Q: The target is a bacterial nucleotidyltransferase family protein, with the sequence MVKEQLLTDIENEPPNYITSKWVVERVPFIFNGDIELYIDWKERLSLLIGVDSKSIVFTGSSAVGFSLNPEKNFKPFDESSDVDVAIISTHYFNISWHYLRNIGTDLFRLKPKEKNAIDDHRQRLIYWGTIATDKIVQLLPFGKKWVDAIDNMRTIEPTKDREINFRIYKDFEALRSYQTGSIKKLKDTLLKP

The starting minibinder is GEELEDFHRDPDGEFVLNFDKDDPNPDQRFLRFMDQFRREFGDSEEAQRIFSNLYNQFLEIFQ

Structure prediction before any mutation:
């Protein structure tokens, strides 16, 4: 049902509208229609990391109800699924950008996964106005605060005991462009002969 | 033209950043340039590669 509705929308609607309907304007799938739980969840996180609740947006399968990654064959969201959360903050983006720009030769002292993540930021993610924190959060000046916040949010429903991945977007335009770009690629993949 | 304020093409067609070491606030200028570049050139892989080259030039200038 949910998957069929999305696939119908992919065939019939502009990608930007799909982004609005399934991600930006949606009570995320993981909340099972409980808007009060969603409001309370966001308020808790907003106080822990100092962003407005409106600037917290669920993405990925926790928002939609299944994976949009073709390699995962539209896997339904379940107990094993990660929770992907966008944090819209020019402040945190700029701090992260300045860290990445000033890293210099310290890059050679980092673990391989961290180094690869920094290279991906330089080659790709910075252009899109986003910071994927999952591999580098511990390196960032605010990293302890965010790790502690993740640990706290992992003690309450609906994110109890789940992996939570934060992605920073410099503004809502960056979030929308990135999510819409992903929808365009999915649409192109599904509608090709 | 006006689009050459932050970068230009050299005779070989390569994109070259117009920042210099004396820029009083290069980080803020580059962040503003990033926003403008992305709005003008969009989401193509070519635009991303050009930007990456200009960002590497920025890093070399301001280490």
């Amino acid at each position: 049902m949910v998957k069929e509705q999305l696939l119908t929308d992919i065939e019939n609607e502009p990608p930007n509208y799909i982004t609005s309907k399934w991600v930006v304007e949606r009570v995320p799938f993981i909340f099972n229609g409980d808007i009060e739980l969603y409001i309370d969840w966001k308020e808790r996180l907003s106080l822990l990391i100092g962003v407005d609740s409106k600037s917290i947006v669920f993405t990925g399968s926790s928002a939609v109800g299944f994976s949009l990654n073709p390699e995962k064959n539209f896997k339904p969201f379940d107990e094993s699924s990660d929770v992907d959360v966008a944090i819209i903050s020019t402040h945190y983006f700029n701090i992260s950008w300045h860290y990445l720009r000033n890293i210099g030769t310290d890059l050679f002292r980092l673990k391989p996964k961290e180094k690869n993540a920094i290279d991906d930021h330089r080659q790709r993610l910075i252009y899109w106005g986003t910071i994927a924190t999952d591999k580098i959060v511990q390196l960032l000046p605010f990293g302890k605060k965010w790790v502690d916040a993740i640990d706290n949010m992992r003690t309450i429903e609906p994110t109890k005991d789940r992996e939570i991945n934060f992605r920073i977007y410099k503004d809502f335009e960056a979030l929308r462009s990135y999510q819409t770009g992903s929808i365009k690629k999915l649409k192109d993949t599904l509608l090709k002969p | 033209g006006e689009e050459l304020e932050d970068f230009h093409r050299d005779p070989d067609g390569e994109f070259v950043l117009n920042f210099d070491k004396d820029d009083p606030n290069p980080d803020q200028r580059f962040l503003r340039f990033m926003d403008q570049f992305r709005r003008e050139f969009g989401d193509s892989e070519e635009a991303q590669r050009i930007f990456s080259n200009l960002y590497n030039q920025f890093l070399e200038i301001f280490q």

A: Every structure and binding effect described here is computed, not measured.

Q: The first candidate carries Phe30Trp + Phe37Asp + Arg38Lys + Phe62Gln. How does it fare?

A: It is predicted to be very harmful, and no reliable complex emerges. In the starting binder's first helix, Phe30 rests against target Trp97, Phe37 against Tyr127, and Arg38 against Tyr127 and Trp128. Binder Phe62, in the tail, hydrogen-bonds through its backbone to target Arg101. Trading an aromatic ring for charged aspartate may be costly, but the changes cannot be judged separately.

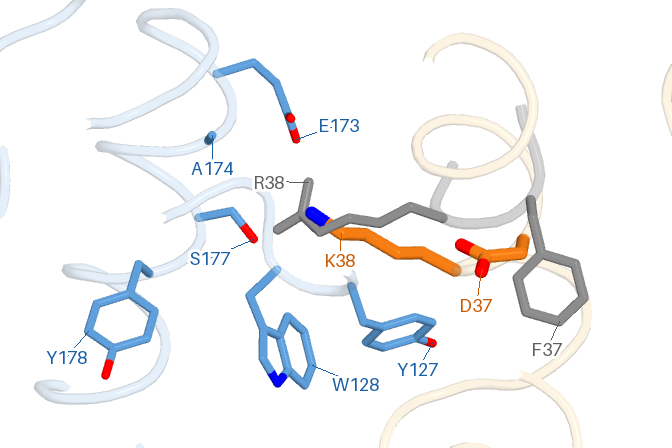
Arg38Lys and Phe37Asp near target Tyr127 and Trp128, with old side chains gray, new ones orange and target residues blue. Dashes in these pictures mark polar contacts in a single prediction; a bond that most other predictions lack is treated as absent in the text.

Q: What about Asp43Arg, in the binder's loop between helices?

A: This is predicted to be harmless, with no real gain. Aspartate lies against target Trp128. Arginine keeps that contact, hydrogen-bonds to Trp128's backbone, reaches Ser177 and forms a salt bridge with Glu173, while binder Arg38 loses touch with Trp128. The extra contacts bring no advantage, so the starting design remains the running best.

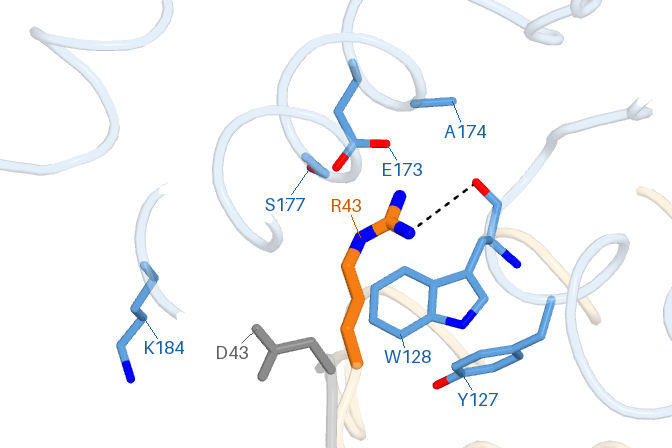
Asp43Arg near target Trp128, Glu173 and Ser177.

Q: And Arg39Asn + Asp43Arg + Gln48Arg + Asn56Tyr?

A: The combination is predicted to be helpful and becomes the running best. In the second helix, Arg48 lies along target Arg124, Tyr127 and Trp128, exchanging glutamine's hydrogen bond to Trp128 for one to Gln123's backbone. Tyr56 settles against target Arg122 and Gln123, where asparagine had no lasting contact. Arg43 again engages Trp128, and Asn39, in the first helix, gives up a marginal touch on Glu173. Broader coverage by the second helix may explain the gain, though no change is shown to be responsible.

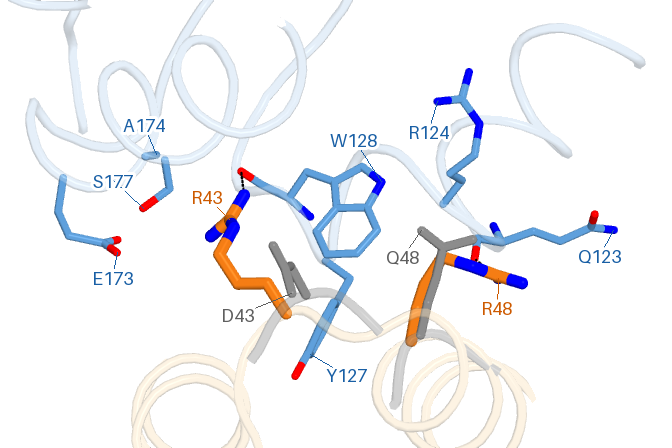
Gln48Arg and Asp43Arg near target Gln123, Arg124, Tyr127 and Trp128.

Q: What does Asp27Glu do in the first helix?

A: It is predicted to be severely harmful, leaving no dependable binding pose. Binder Asp27 touches target Trp97, hydrogen-bonds to His98 and forms a salt bridge with Arg101. Glutamate has the same charge but is one carbon longer, which suggests this site needs precise reach.

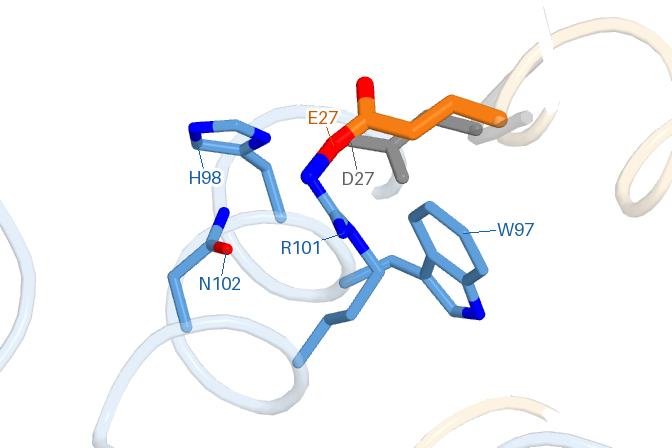
Asp27Glu near target Trp97, His98 and Arg101.

Q: And Met34Gln, further along that helix?

A: Predicted to be helpful, it joins the running best. Methionine makes nonpolar contact with target Phe93, Ile126 and Lys170. Glutamine instead hydrogen-bonds to Trp97 and the backbone of Ile126, while binder Phe51 and Tyr55 regain contact with Ile126. Its amide can both donate and accept hydrogen bonds, apparently satisfying polar groups within this greasy patch.

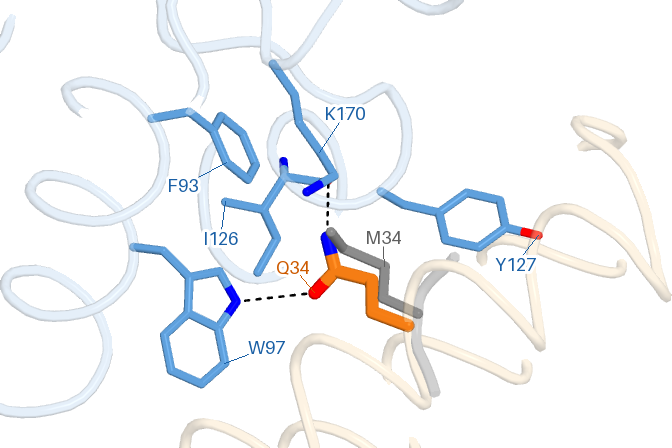
Met34Gln among target Phe93, Trp97, Ile126 and Lys170.

Q: How does Gln28Glu compare?

A: It is predicted to be harmless but no better, and is not kept. Neither residue at this first-helix position makes steady contact with the target, which probably explains why the added charge matters little.

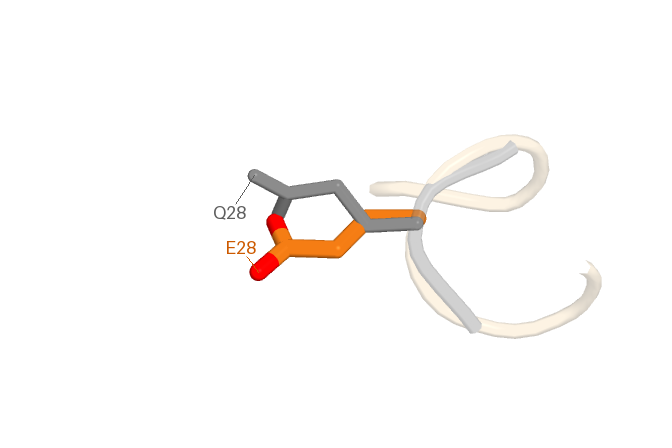
Gln28Glu, with no target residue close enough to show.

Q: What happens with Phe30Val + Phe62Gln?

A: The pair is predicted to be very harmful, with no trustworthy pose. Short, branched valine may fail to reach target Trp97 as Phe30 does, and it favors helices less. However, the first candidate also contains Phe62Gln, so removing the ring from the residue whose backbone holds target Arg101 could equally matter.

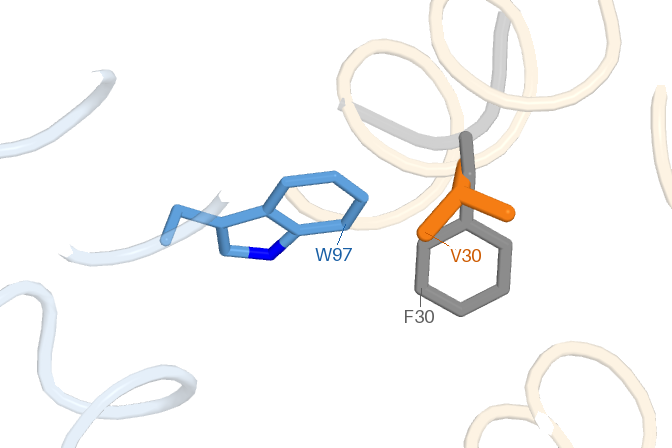
Phe30Val beside target Trp97, with the variant overlaid on the earlier design's pose.

Q: And Phe62Tyr alone?

A: This change is predicted to be harmless, and the running best stands. Tyrosine preserves both the ring and the backbone hydrogen bond to target Arg101, and its hydroxyl finds no new partner.

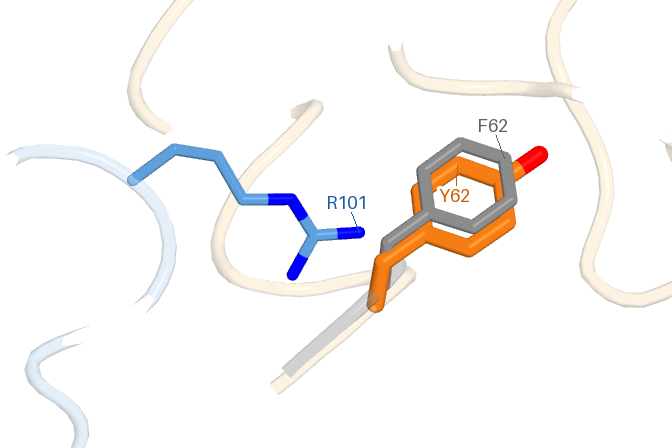
Phe62Tyr beside target Arg101.

Q: What comes of Arg38Met + Phe58Asp?

A: Together they are predicted to be strongly harmful, and the binder has no convincing placement. Methionine cannot make Arg38's side-chain hydrogen bond to the backbone of target Tyr127. In the second helix, aspartate puts a small, charged group where Phe58 covers target Trp97 and Arg101. Either loss could be responsible.

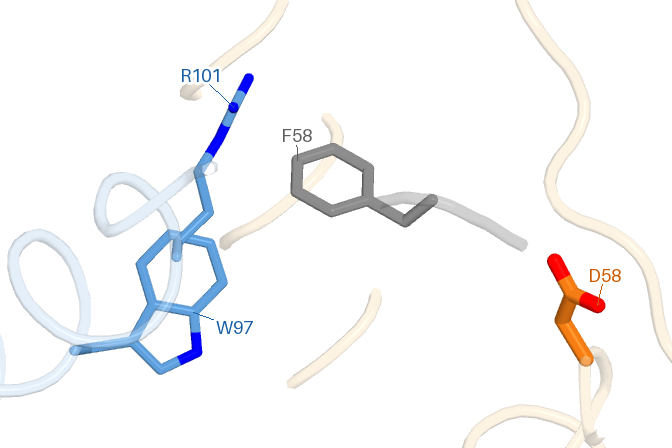
Phe58Asp near target Trp97 and Arg101, with the variant overlaid on the earlier design's pose.

Q: How about Ala47Gln, in the second helix?

A: It is predicted to be harmful. Alanine sits against target Tyr127, whereas glutamine only grazes it, and binder Arg43 loses its hydrogen bond to Trp128's backbone. The space seems better suited to a small side chain.

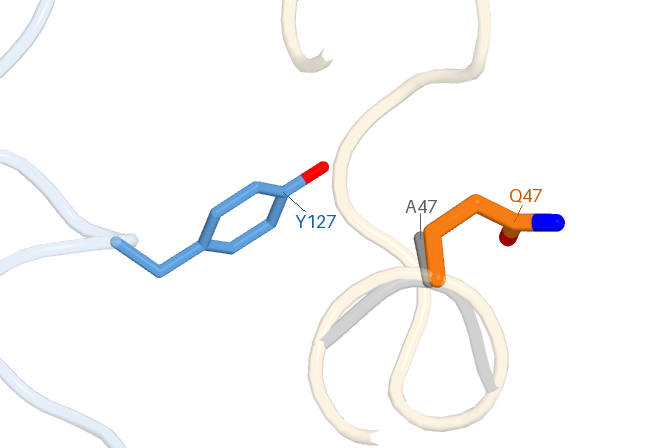
Ala47Gln beside target Tyr127.

Q: And Arg38Trp?

A: That change is predicted to be harmful as well. Tryptophan contacts target Tyr127 and Trp128 but lacks arginine's hydrogen bond to the Tyr127 backbone, and binder Arg43's bond to Trp128 again disappears. Aromatic bulk appears to be a poor substitute for a flexible, charged hydrogen-bond donor here.

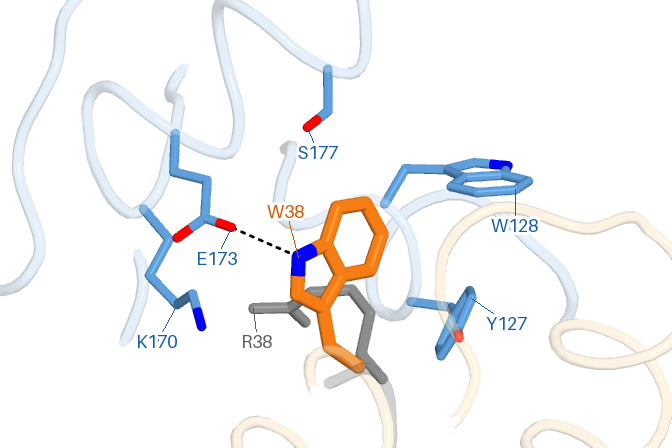
Arg38Trp near target Tyr127, Trp128 and Glu173.

Q: What is the effect of Gln34His?

A: It is predicted to be very harmful. Histidine hydrogen-bonds to the backbones of target Ile126 and Tyr127, and binder Arg38 gains a salt bridge with Glu173, but the bond to Trp97 is gone. A rigid ring may fit poorly where glutamine links Trp97 and Ile126, though the contacts alone do not explain so large a drop.

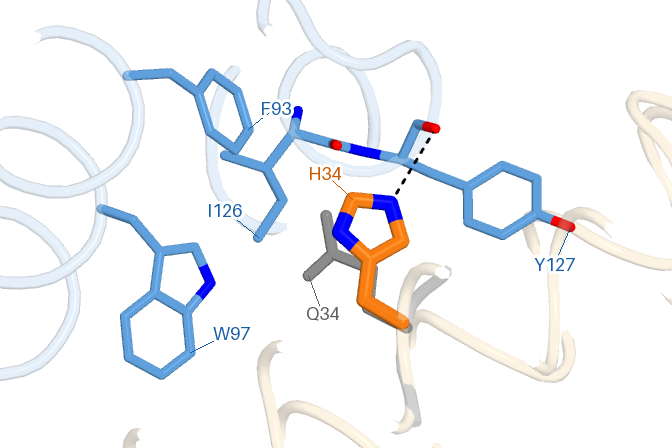
Gln34His near target Trp97, Ile126 and Tyr127.

Q: And Phe30Met + Arg43Pro?

A: This pair is predicted to be helpful, and both changes enter the running best. Met30 maintains the contact with target Trp97. Pro43 rests against Trp128, giving up arginine's hydrogen bonds and salt bridge, while binder Arg38 picks up target Glu173 and Ser177. Proline may stiffen the loop and leave room for Arg38, or flexible methionine may fit better; the two are not separated. Arg43's bond to Trp128 is evidently dispensable here, so its loss may not explain the earlier setbacks.

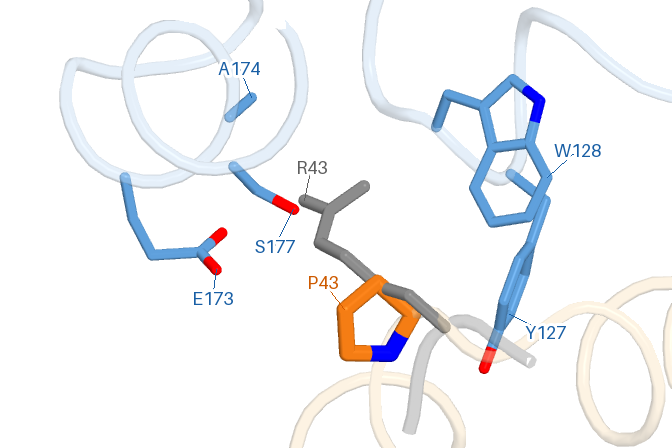
Arg43Pro near target Trp128, Glu173 and Ser177.

Q: What about Gln34Phe + Tyr56Asn?

A: A large setback: the pair is predicted to be very harmful. Phe34 touches target Phe93, Tyr127 and Lys170 but cannot make glutamine's hydrogen bonds. Asn56 hydrogen-bonds to target Gln123 while surrendering tyrosine's contact with Arg122. The result fits the idea that rings are unwelcome at binder position 34, although either change may contribute.

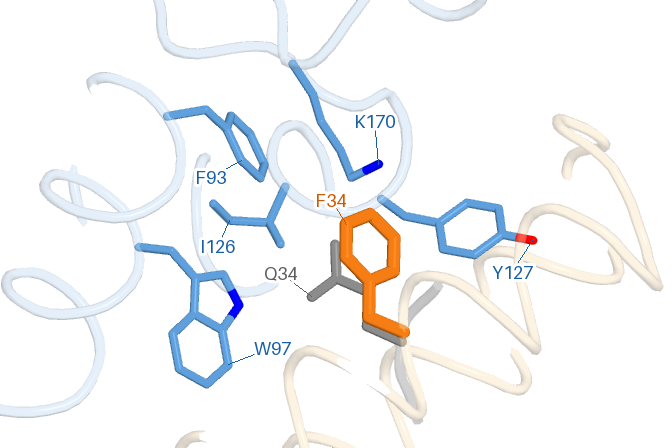
Gln34Phe among target Phe93, Trp97, Tyr127 and Lys170.

Q: And Leu31Trp + Phe58Val?

A: These are predicted to be severely harmful, yielding no credible complex. Binder Leu31 and Phe58 meet target Trp97 from different helices. Tryptophan may crowd one side while valine leaves a gap on the other, but neither is examined alone.

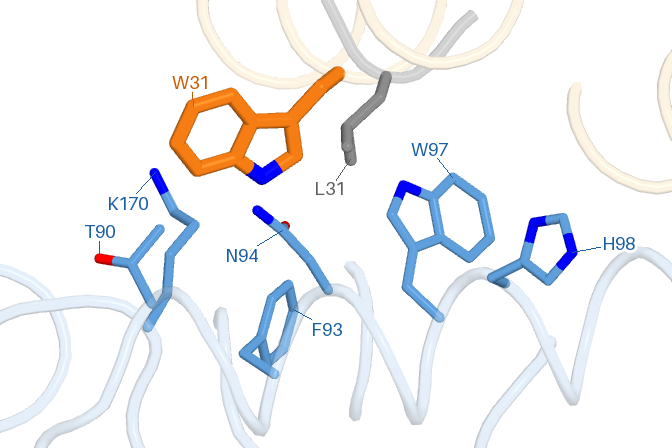
Leu31Trp near target Phe93, Asn94, Trp97 and His98.

Q: Which design is best overall?

A: It is the one with Phe30Met + Met34Gln + Arg39Asn + Asp43Pro + Gln48Arg + Asn56Tyr, predicted to bind far better than the start, with a confidently modelled interface. Its sequence is GEELEDFHRDPDGEFVLNFDKDDPNPDQRMLRFQDQFRNEFGPSEEARRIFSNLYYQFLEIFQ

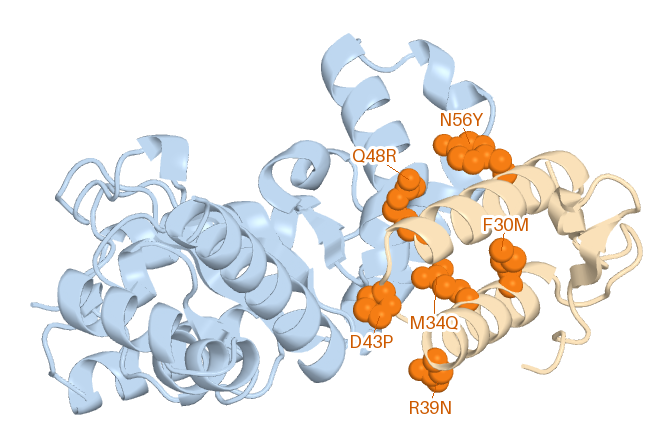
The final complex, with the target pale blue, the binder pale orange and side chains that differ from the start as orange spheres.

Q: What does this target want from a binder?

A: The predictions favor nonpolar cover for target Trp97, supplied by binder Met30, Leu31, Tyr55 and Phe58, with short, acidic Asp27 facing Arg101. They favor glutamine at binder position 34 to link Trp97 with the Ile126 backbone, and arginine at 38 to engage Tyr127 and Glu173.

Around target Tyr127 and Trp128, the preferred design has aromatic Phe37 and Phe51, compact Pro43 and Ala47, and long Arg48. Its Tyr56 covers target Arg122 and Gln123. Binder position 28 tolerates glutamate, and 62 accepts either phenylalanine or tyrosine.

The predictions disfavor lengthening Asp27, enlarging Ala47, and placing rings at 34 or 38. Shrinking the side chains at 30 or 58, enlarging Leu31, or removing the ring at 37 or 62 also looks risky, though that evidence comes only from combined changes.